The target is a chemotaxis phosphatase CheX-like domain-containing protein from Micrococcales.

Target sequence: MPIAIPDPKPIKDLFESLLGRDVSMLPLDKPVVPTARRACCVGLYVDTDQNVKALVAADLPLAARAGAALGLVPKAGADTAIENDELPAALYDNFYEVMNIFSSLFNVGDPEDHLKLSQVFQPGMVIPTDAAKMLRGLGKRADFTLSVDGYGDGALGVVVPF

Starting minibinder, 78 residues: SLEREVIKRENYTIDFLPDLALVILRYKGYSETEEDQEKIVKAIKEIREKWKEIKSRKKIKEPAGVVIKIVLVGKEKN

This is the structural model for those sequences.
């Protein structure tokens, strides 16, 4: 069975629950894709055979702000990471756990089709060619701006194969 | 020899390591179900409240945050 893109409300609810603060979401027409001018974390979600069946991309502002909110790091700490265009290990580790729990949003069907987070690529890291192709247009996607109360905005892209 | 405080519950254990600014949640189960998600969220709420208490008791200044690490341990551990 193909993996479905989660509805926006479950995504919003997950972020609100994990971060302990209000999150608002708006659809975003522009795909969240890492480029030379846009640092992103990319998480790969695999089935039991290690095939990539979903990707989640988060721009640096979202990764920093959500990572900070999870760990009770003040807004200024996230802002510094964004200004430096570099995600410190502490914020990355926290955001990794947000993406880890995100896997539950894909797992609404048969257990044999359930996905696990395999890897989260730091901003600037090279991702596998097949994942890069999915991000650039060989998959169905939904993209959103997330606004984390007390921290600010970031962008999330969810991509599954056609 | 690092200072350690522990919360132990039926489905998880939380280890607080203030000297490392680290909290480890060891959850008995997987993250794949709504039920597991609800319990993990409850654990994270406990982590936030306990960390605030630790900061106050140890007089740790406001900028100090924490890294939360979630370790999924297999089912059937007792």
């Amino acid at each position: 069975m193909p993996i479905a893109i989660p509805d926006p409300k479950p995504i919003k609810d997950l972020f609100e629950s994990l971060l302990g603060r209000d999150v608002s979401m708006l659809p975003l027409d522009k795909p969240v894709v890492p480029t030379a001018r846009r640092a992103c974390c990319v998480g790969l979600y695999v089935d039991t055979d290690q095939n990539v069946k979903a990707l989640v991309a988060a721009d640096l502002p979202l990764a920093a702000r959500a990572g900070a909110a999870l760990g009770l790091v003040p807004k200024a700490g996230a802002d510094t990471a964004i200004e430096n265009d570099e995600l410190p290990a502490a914020l990355y580790d926290n955001f990794y756990e947000v993406m880890n729990i995100f896997s539950s949003l894909f797992n609404v069907g048969d257990p044999e089709d359930h996905l696990k987070l395999s890897q989260v690529f730091q901003p600037g890291m090279v991702i596998p060619t097949d994942a890069a192709k999915m991000l650039r247009g060989l998959g169905k996607r939904a993209d959103f701006t997330l606004s984390v109360d007390g921290y600010g905005d970031g962008a999330l892209g969810v991509v599954v194969p056609f | 020899s690092l200072e350690r405080e522990v919360i132990k519950r039926e489905n998880y254990t939380i280890d607080f390591l203030p000297d490392l600014a680290l909290v480890i949640l060891r959850y008995k189960g997987y993250s794949e179900t709504e039920e597991d998600q609800e319990k993990i969220v409850k654990a994270i709420k406990e982590i936030r409240e306990k960390w605030k208490e630790i900061k106050s008791r140890k007089k740790i200044k406001e900028p100090a945050g924490v890294v939360i690490k979630i370790v999924l341990v297999g089912k059937e551990k007792n």

The target's site combines hydrophobic helix residues (L14, L18, L70, I101), a loop from G71 to P74, and polar residues including the acidic D93 and E97. The binder meets it mainly with its first helix, its fourth strand and the loop leading into that strand.

Every structure and binding outcome here is computed, not measured. Each step compares one replacement in the binder with the baseline, the best design so far.

Step 1. Binder V41, in the first helix, rests against target S17. After V41I, does binding go down?

Prediction: No, it stays level. Isoleucine keeps the same contact, so its extra methyl group seems to fit without adding anything. Valine stays.

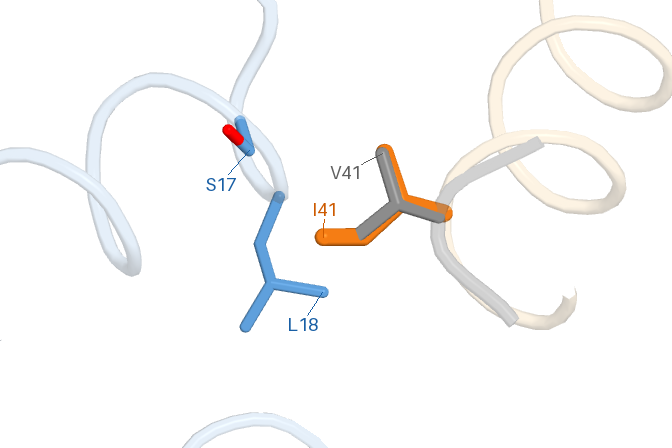
V41I beside target S17 and L18, with the old side chain gray, the new one orange and target residues blue. Only one of the repeated predictions is pictured each time, with dashes for its possible hydrogen bonds; the text counts only contacts that most of the models share.

Step 2. Binder loop residue V66 lies against target G71, and its backbone hydrogen-bonds to target G71 and N94. Is V66L an improvement on the baseline?

Prediction: No, roughly equal. Leucine preserves all these contacts, probably because they depend mostly on the backbone. The baseline is unchanged.

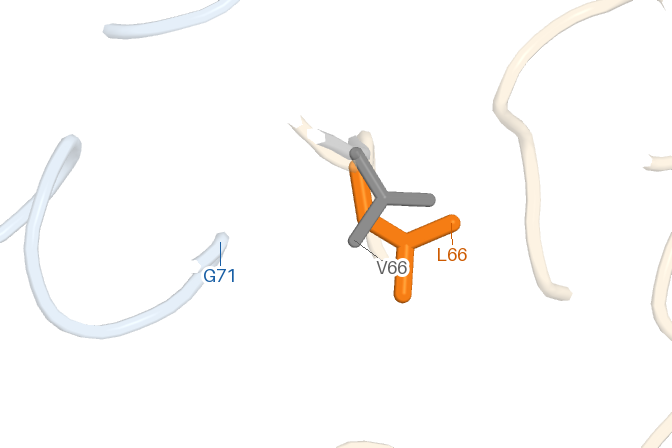
V66L beside target G71.

Step 3. Binder K69, on the fourth strand, grazes target E97. Does K69R do anything to binding at all?

Prediction: Not really, it is neutral. Arginine keeps the positive charge but only brushes target D93 and E97, apparently too lightly to matter. Lysine stays.

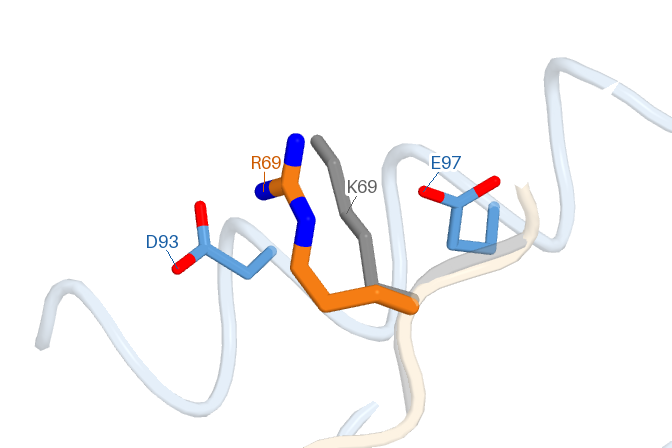
K69R with target D93 and E97.

Step 4. Binder I40, in the first helix, sits against target I101. After I40Y, does binding drop?

Prediction: Yes, sharply. The variant cannot be placed reliably on the target. Tyrosine's large ring may not fit the hydrophobic space that isoleucine fills.

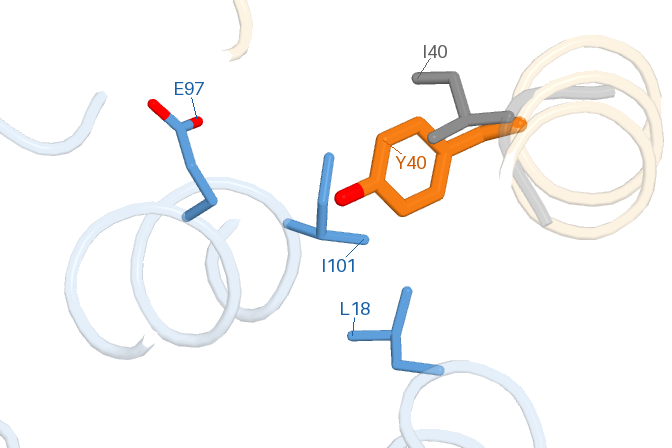
I40Y overlaid on the baseline pose, with target L18, E97 and I101.

Step 5. Binder loop residue P63 makes slight contact with target P74. Does P63D improve on the baseline?

Prediction: Yes, it is an improvement. Aspartate settles against target P74. Removing proline's rigid ring may let the loop approach more closely, though the new charge could also contribute. P63D is carried forward.

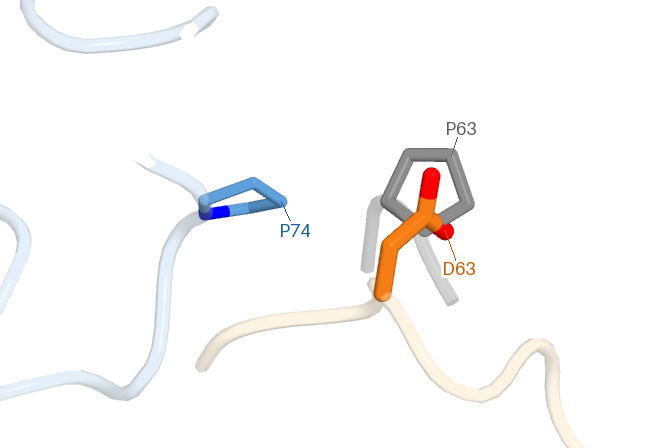
P63D beside target P74.

Step 6. Binder V41 now touches both S17 and L18 of the target. Does V41Q have any effect on binding?

Prediction: Yes, it weakens it greatly, leaving no dependable bound arrangement. Since isoleucine is tolerated here, the position seems to need a compact hydrophobic side chain, and glutamine is longer and polar.

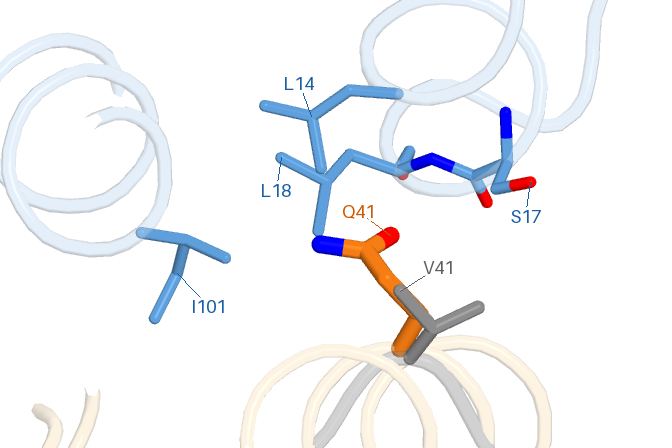
V41Q overlaid on the baseline pose, with target L14, S17, L18 and I101.

Step 7. Binder R48, in the first helix, hydrogen-bonds to the backbone of target S17 and L18 and leans on target L72. After R48F, does binding go down?

Prediction: Yes, a long way, and the binder's placement becomes uncertain. Arginine can donate several hydrogen bonds to backbone carbonyls. Phenylalanine's side chain donates none, which likely explains the loss.

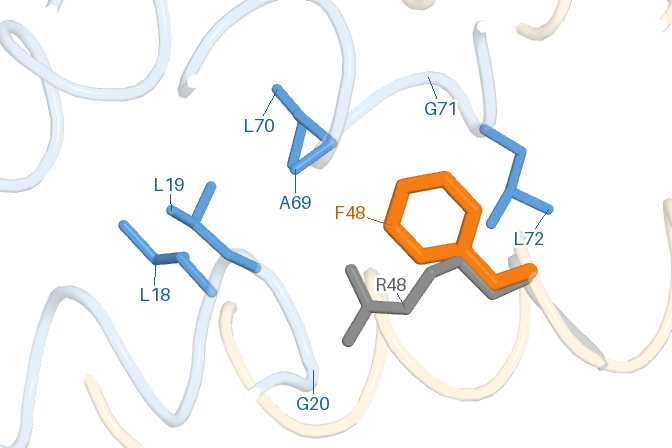
R48F overlaid on the baseline pose, with target residues including L18, L70 and L72.

Step 8. Binder loop residue A64 just reaches target L72. Is A64F better than the baseline?

Prediction: No, it is far worse. The ring still only skims target L72, while binder Q37 loses contact with target I101 and binder I70 loses its backbone hydrogen bond to target E97. The added bulk may shift how the binder sits.

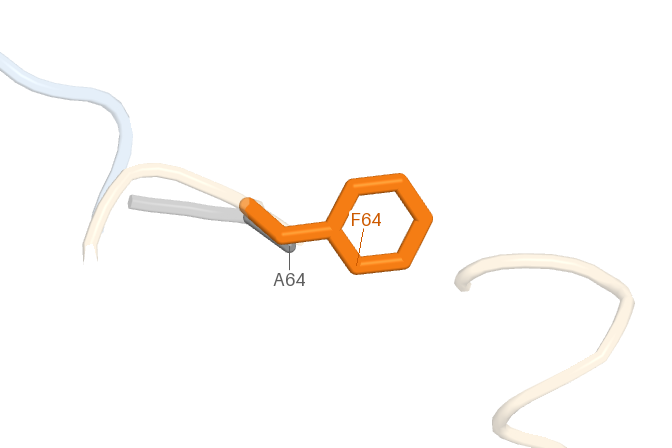
A64F, with no target residue close enough to draw.

Step 9. The binder's own L72, on the fourth strand, has no consistent contact with the target. Does L72E affect binding at all?

Prediction: Yes, it strengthens it greatly. Glutamate makes no lasting contact either, although binder R48 gains a hydrogen bond to the backbone of target L70. The effect seems indirect, and the contacts do not explain its size. L72E joins P63D in the baseline.

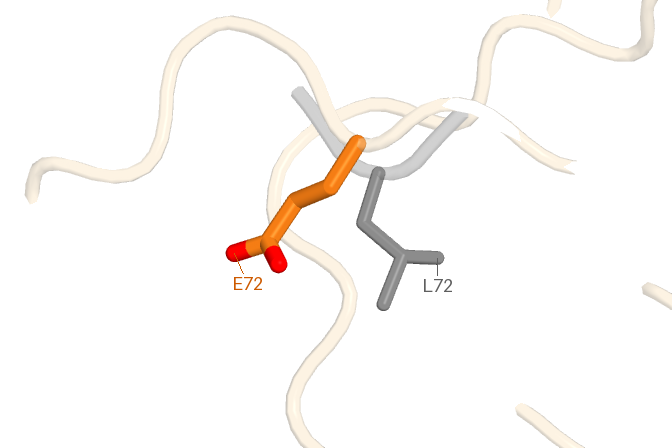
Binder L72E, with no target residue close enough to draw.

Step 10. Binder A64 still lies at the fringe of target L72. After A64L, does binding fall?

Prediction: Yes, steeply. Leucine finds no stable target contact, binder Q37 parts from target I101, and binder R48 and I68 both lose their links to target L70. Together with A64F, this suggests the loop needs a small residue here.

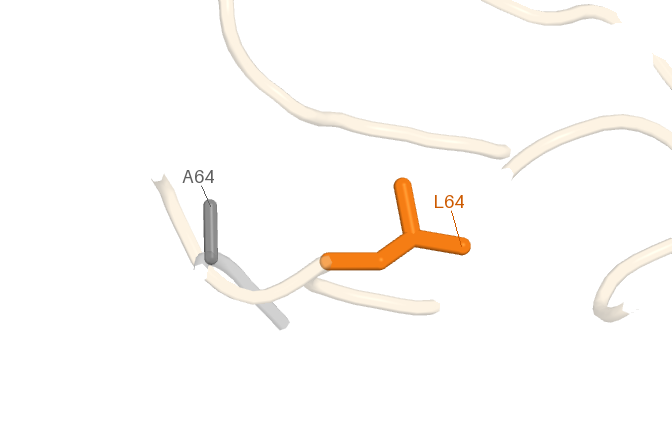
A64L, with the old binder overlaid on the new pose and no target residue near enough to draw.

Step 11. Binder E34, in the first helix, lightly touches target S104. Is E34K an improvement on the baseline?

Prediction: No, about equal. Lysine touches that serine just as lightly, while binder Q37 now packs against it. Charge seems unimportant at this peripheral position, and glutamate stays.

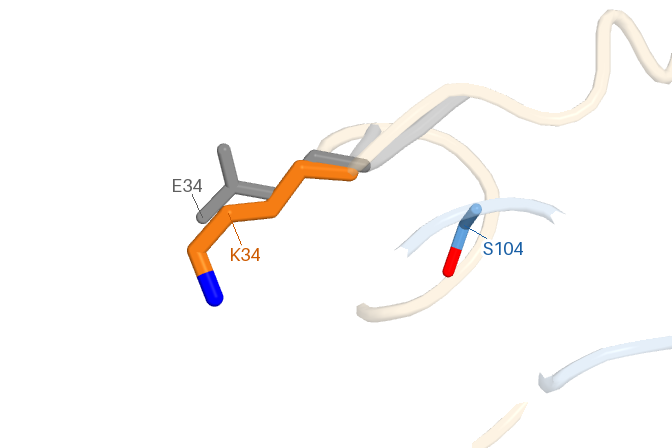
E34K beside target S104.

Step 12. Binder R48 now hydrogen-bonds to the backbone of target L18 and L70 and rests on target L72. Does R48P do anything to binding?

Prediction: Yes, it weakens it severely, and no reliable complex emerges. Like phenylalanine, proline cannot supply arginine's hydrogen bonds, and it may also distort the helix.

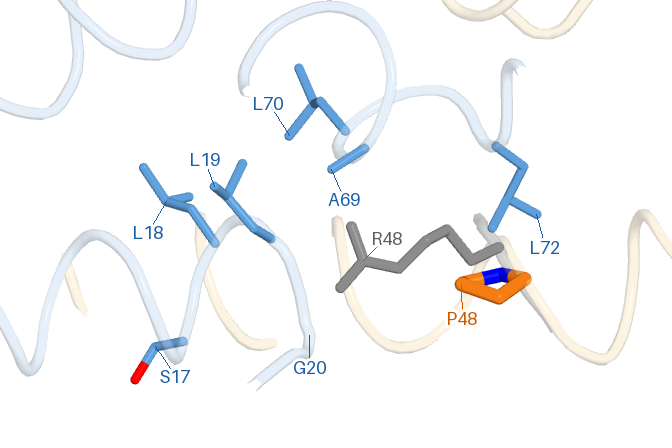
R48P overlaid on the baseline pose, with target residues including S17, L18, L70 and L72.

Step 13. Binder I70, on the fourth strand, nestles against target E97 and I101, and its backbone hydrogen-bonds to that glutamate. After I70K, does binding go down?

Prediction: Yes, by a lot. The binder has no well-defined position on the target. Lysine could in principle pair with target E97, but hydrophobic packing against target I101 probably matters more.

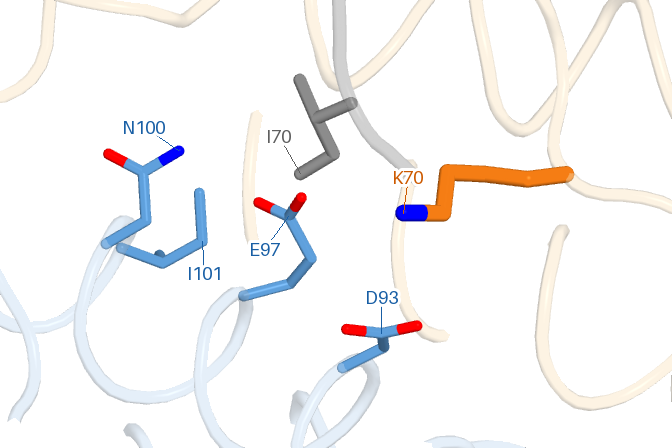
I70K overlaid on the baseline pose, with target D93, E97, N100 and I101.

Step 14. Binder I40 still presses on target I101. Does I40F improve on the baseline?

Prediction: No, it is a large setback. Phenylalanine keeps that contact, but binder R48 loses its hydrogen bond to target L70. Both aromatic replacements fare badly, which points to ring size or shape more than to tyrosine's hydroxyl.

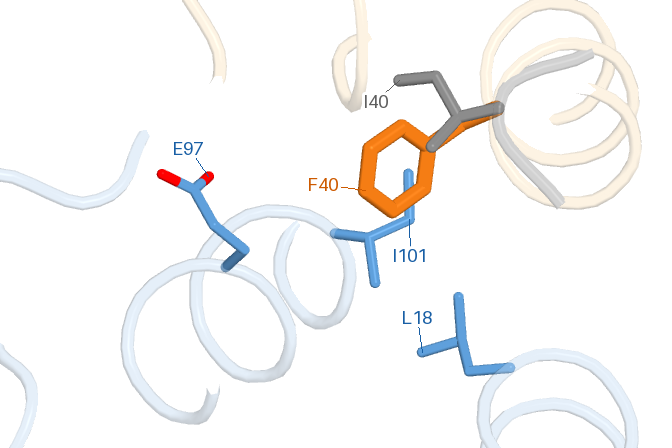
I40F with target L18, E97 and I101.

Step 15. Binder V67, on the fourth strand, lies against target A90. Does V67E change binding at all?

Prediction: Yes, it weakens it. Glutamate touches target A90 and D93, bringing two negative charges together, and repulsion is the likely cost. Binder Q37 gains packing with target S104, but binder I44 and R48 lose their contacts with target L70.

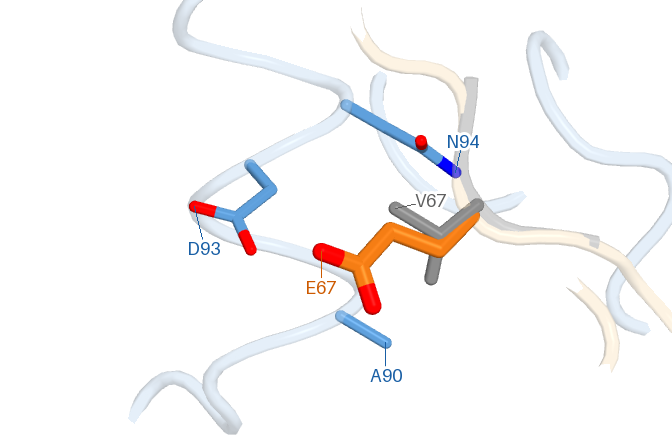
V67E with target A90, D93 and N94.

Step 16. Binder I44, in the first helix, fits against target L18 and L70. After I44L, does binding drop?

Prediction: Yes, sharply. Leucine touches the same pair, but its neighbors rearrange. Binder W51 gains contact with target L72 as binder K52 loses it, binder V41 leaves target L18, and binder R48 loses its bond to target L70. The two side chains are equal in size, so branching probably matters.

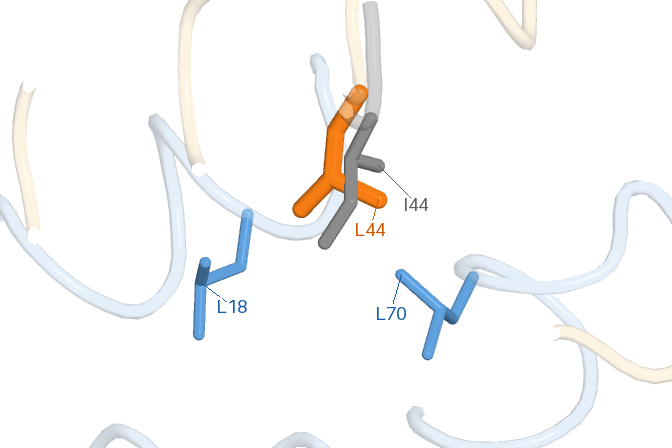
I44L with target L18 and L70.

Step 17. Binder S31, in the loop before the first helix, makes no persistent target contact. Is S31I an improvement on the baseline?

Prediction: Yes, an improvement. Isoleucine packs against target N100, plausibly extending the interface. Binder R48 trades its hydrogen bond to the backbone of target L70 for one to target S17, binder W51 gains contact with target L72, and binder V41 loses target L18. S31I is carried forward.

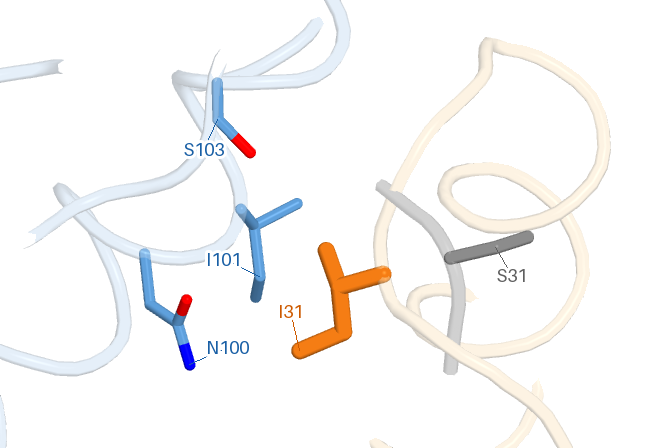
S31I with target N100, I101 and S103.

Step 18. Binder loop residue T33 brushes target S104, N107 and H114. Does T33N do anything to binding?

Prediction: Not really, it is neutral. Asparagine still grazes the first two. Binder I31 and Q37 lose their packing against target N100 and I101, respectively, and the contacts do not explain why this costs so little. Threonine stays.

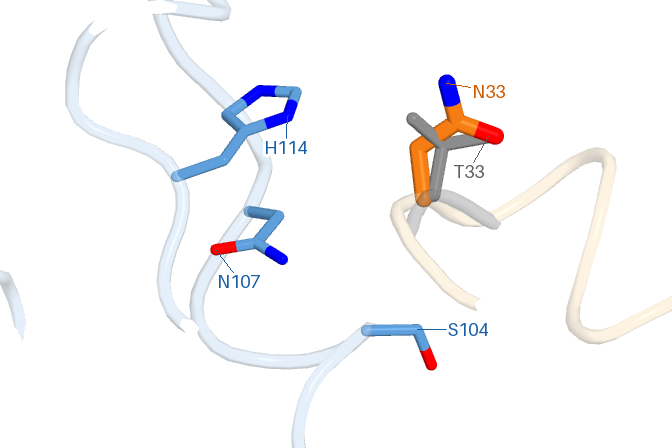
T33N with target S104, N107 and H114.

The best design overall is S31I/P63D/L72E, predicted to bind far better than the start, with a confidently modelled interface.

Final sequence: SLEREVIKRENYTIDFLPDLALVILRYKGYIETEEDQEKIVKAIKEIREKWKEIKSRKKIKEDAGVVIKIVEVGKEKN

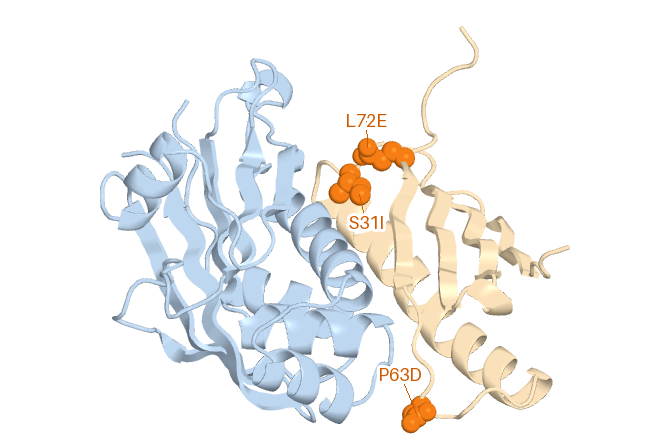
The final complex, with the target pale blue, the binder pale orange and the side chains of S31I/P63D/L72E as orange spheres.

The predictions favor a core of branched aliphatic side chains: binder I40 and I70 against target I101, binder I44 against target L18 and L70, and valine or isoleucine at binder position 41. Hydrogen bonds surround this core, from binder R48 to the target's backbone, from binder Q37 to target S104, and from the binder's backbone at positions 66, 68 and 70 to target G71, N94 and E97. At the binder's edges, they favor isoleucine at 31, aspartate at 63 and, away from direct contact, glutamate at 72.

In the binder, they disfavor aromatic rings at 40, long polar side chains at 41 or 70, leucine at 44, loss of arginine at 48, bulk at 64, and a negative charge at 67 beside target D93.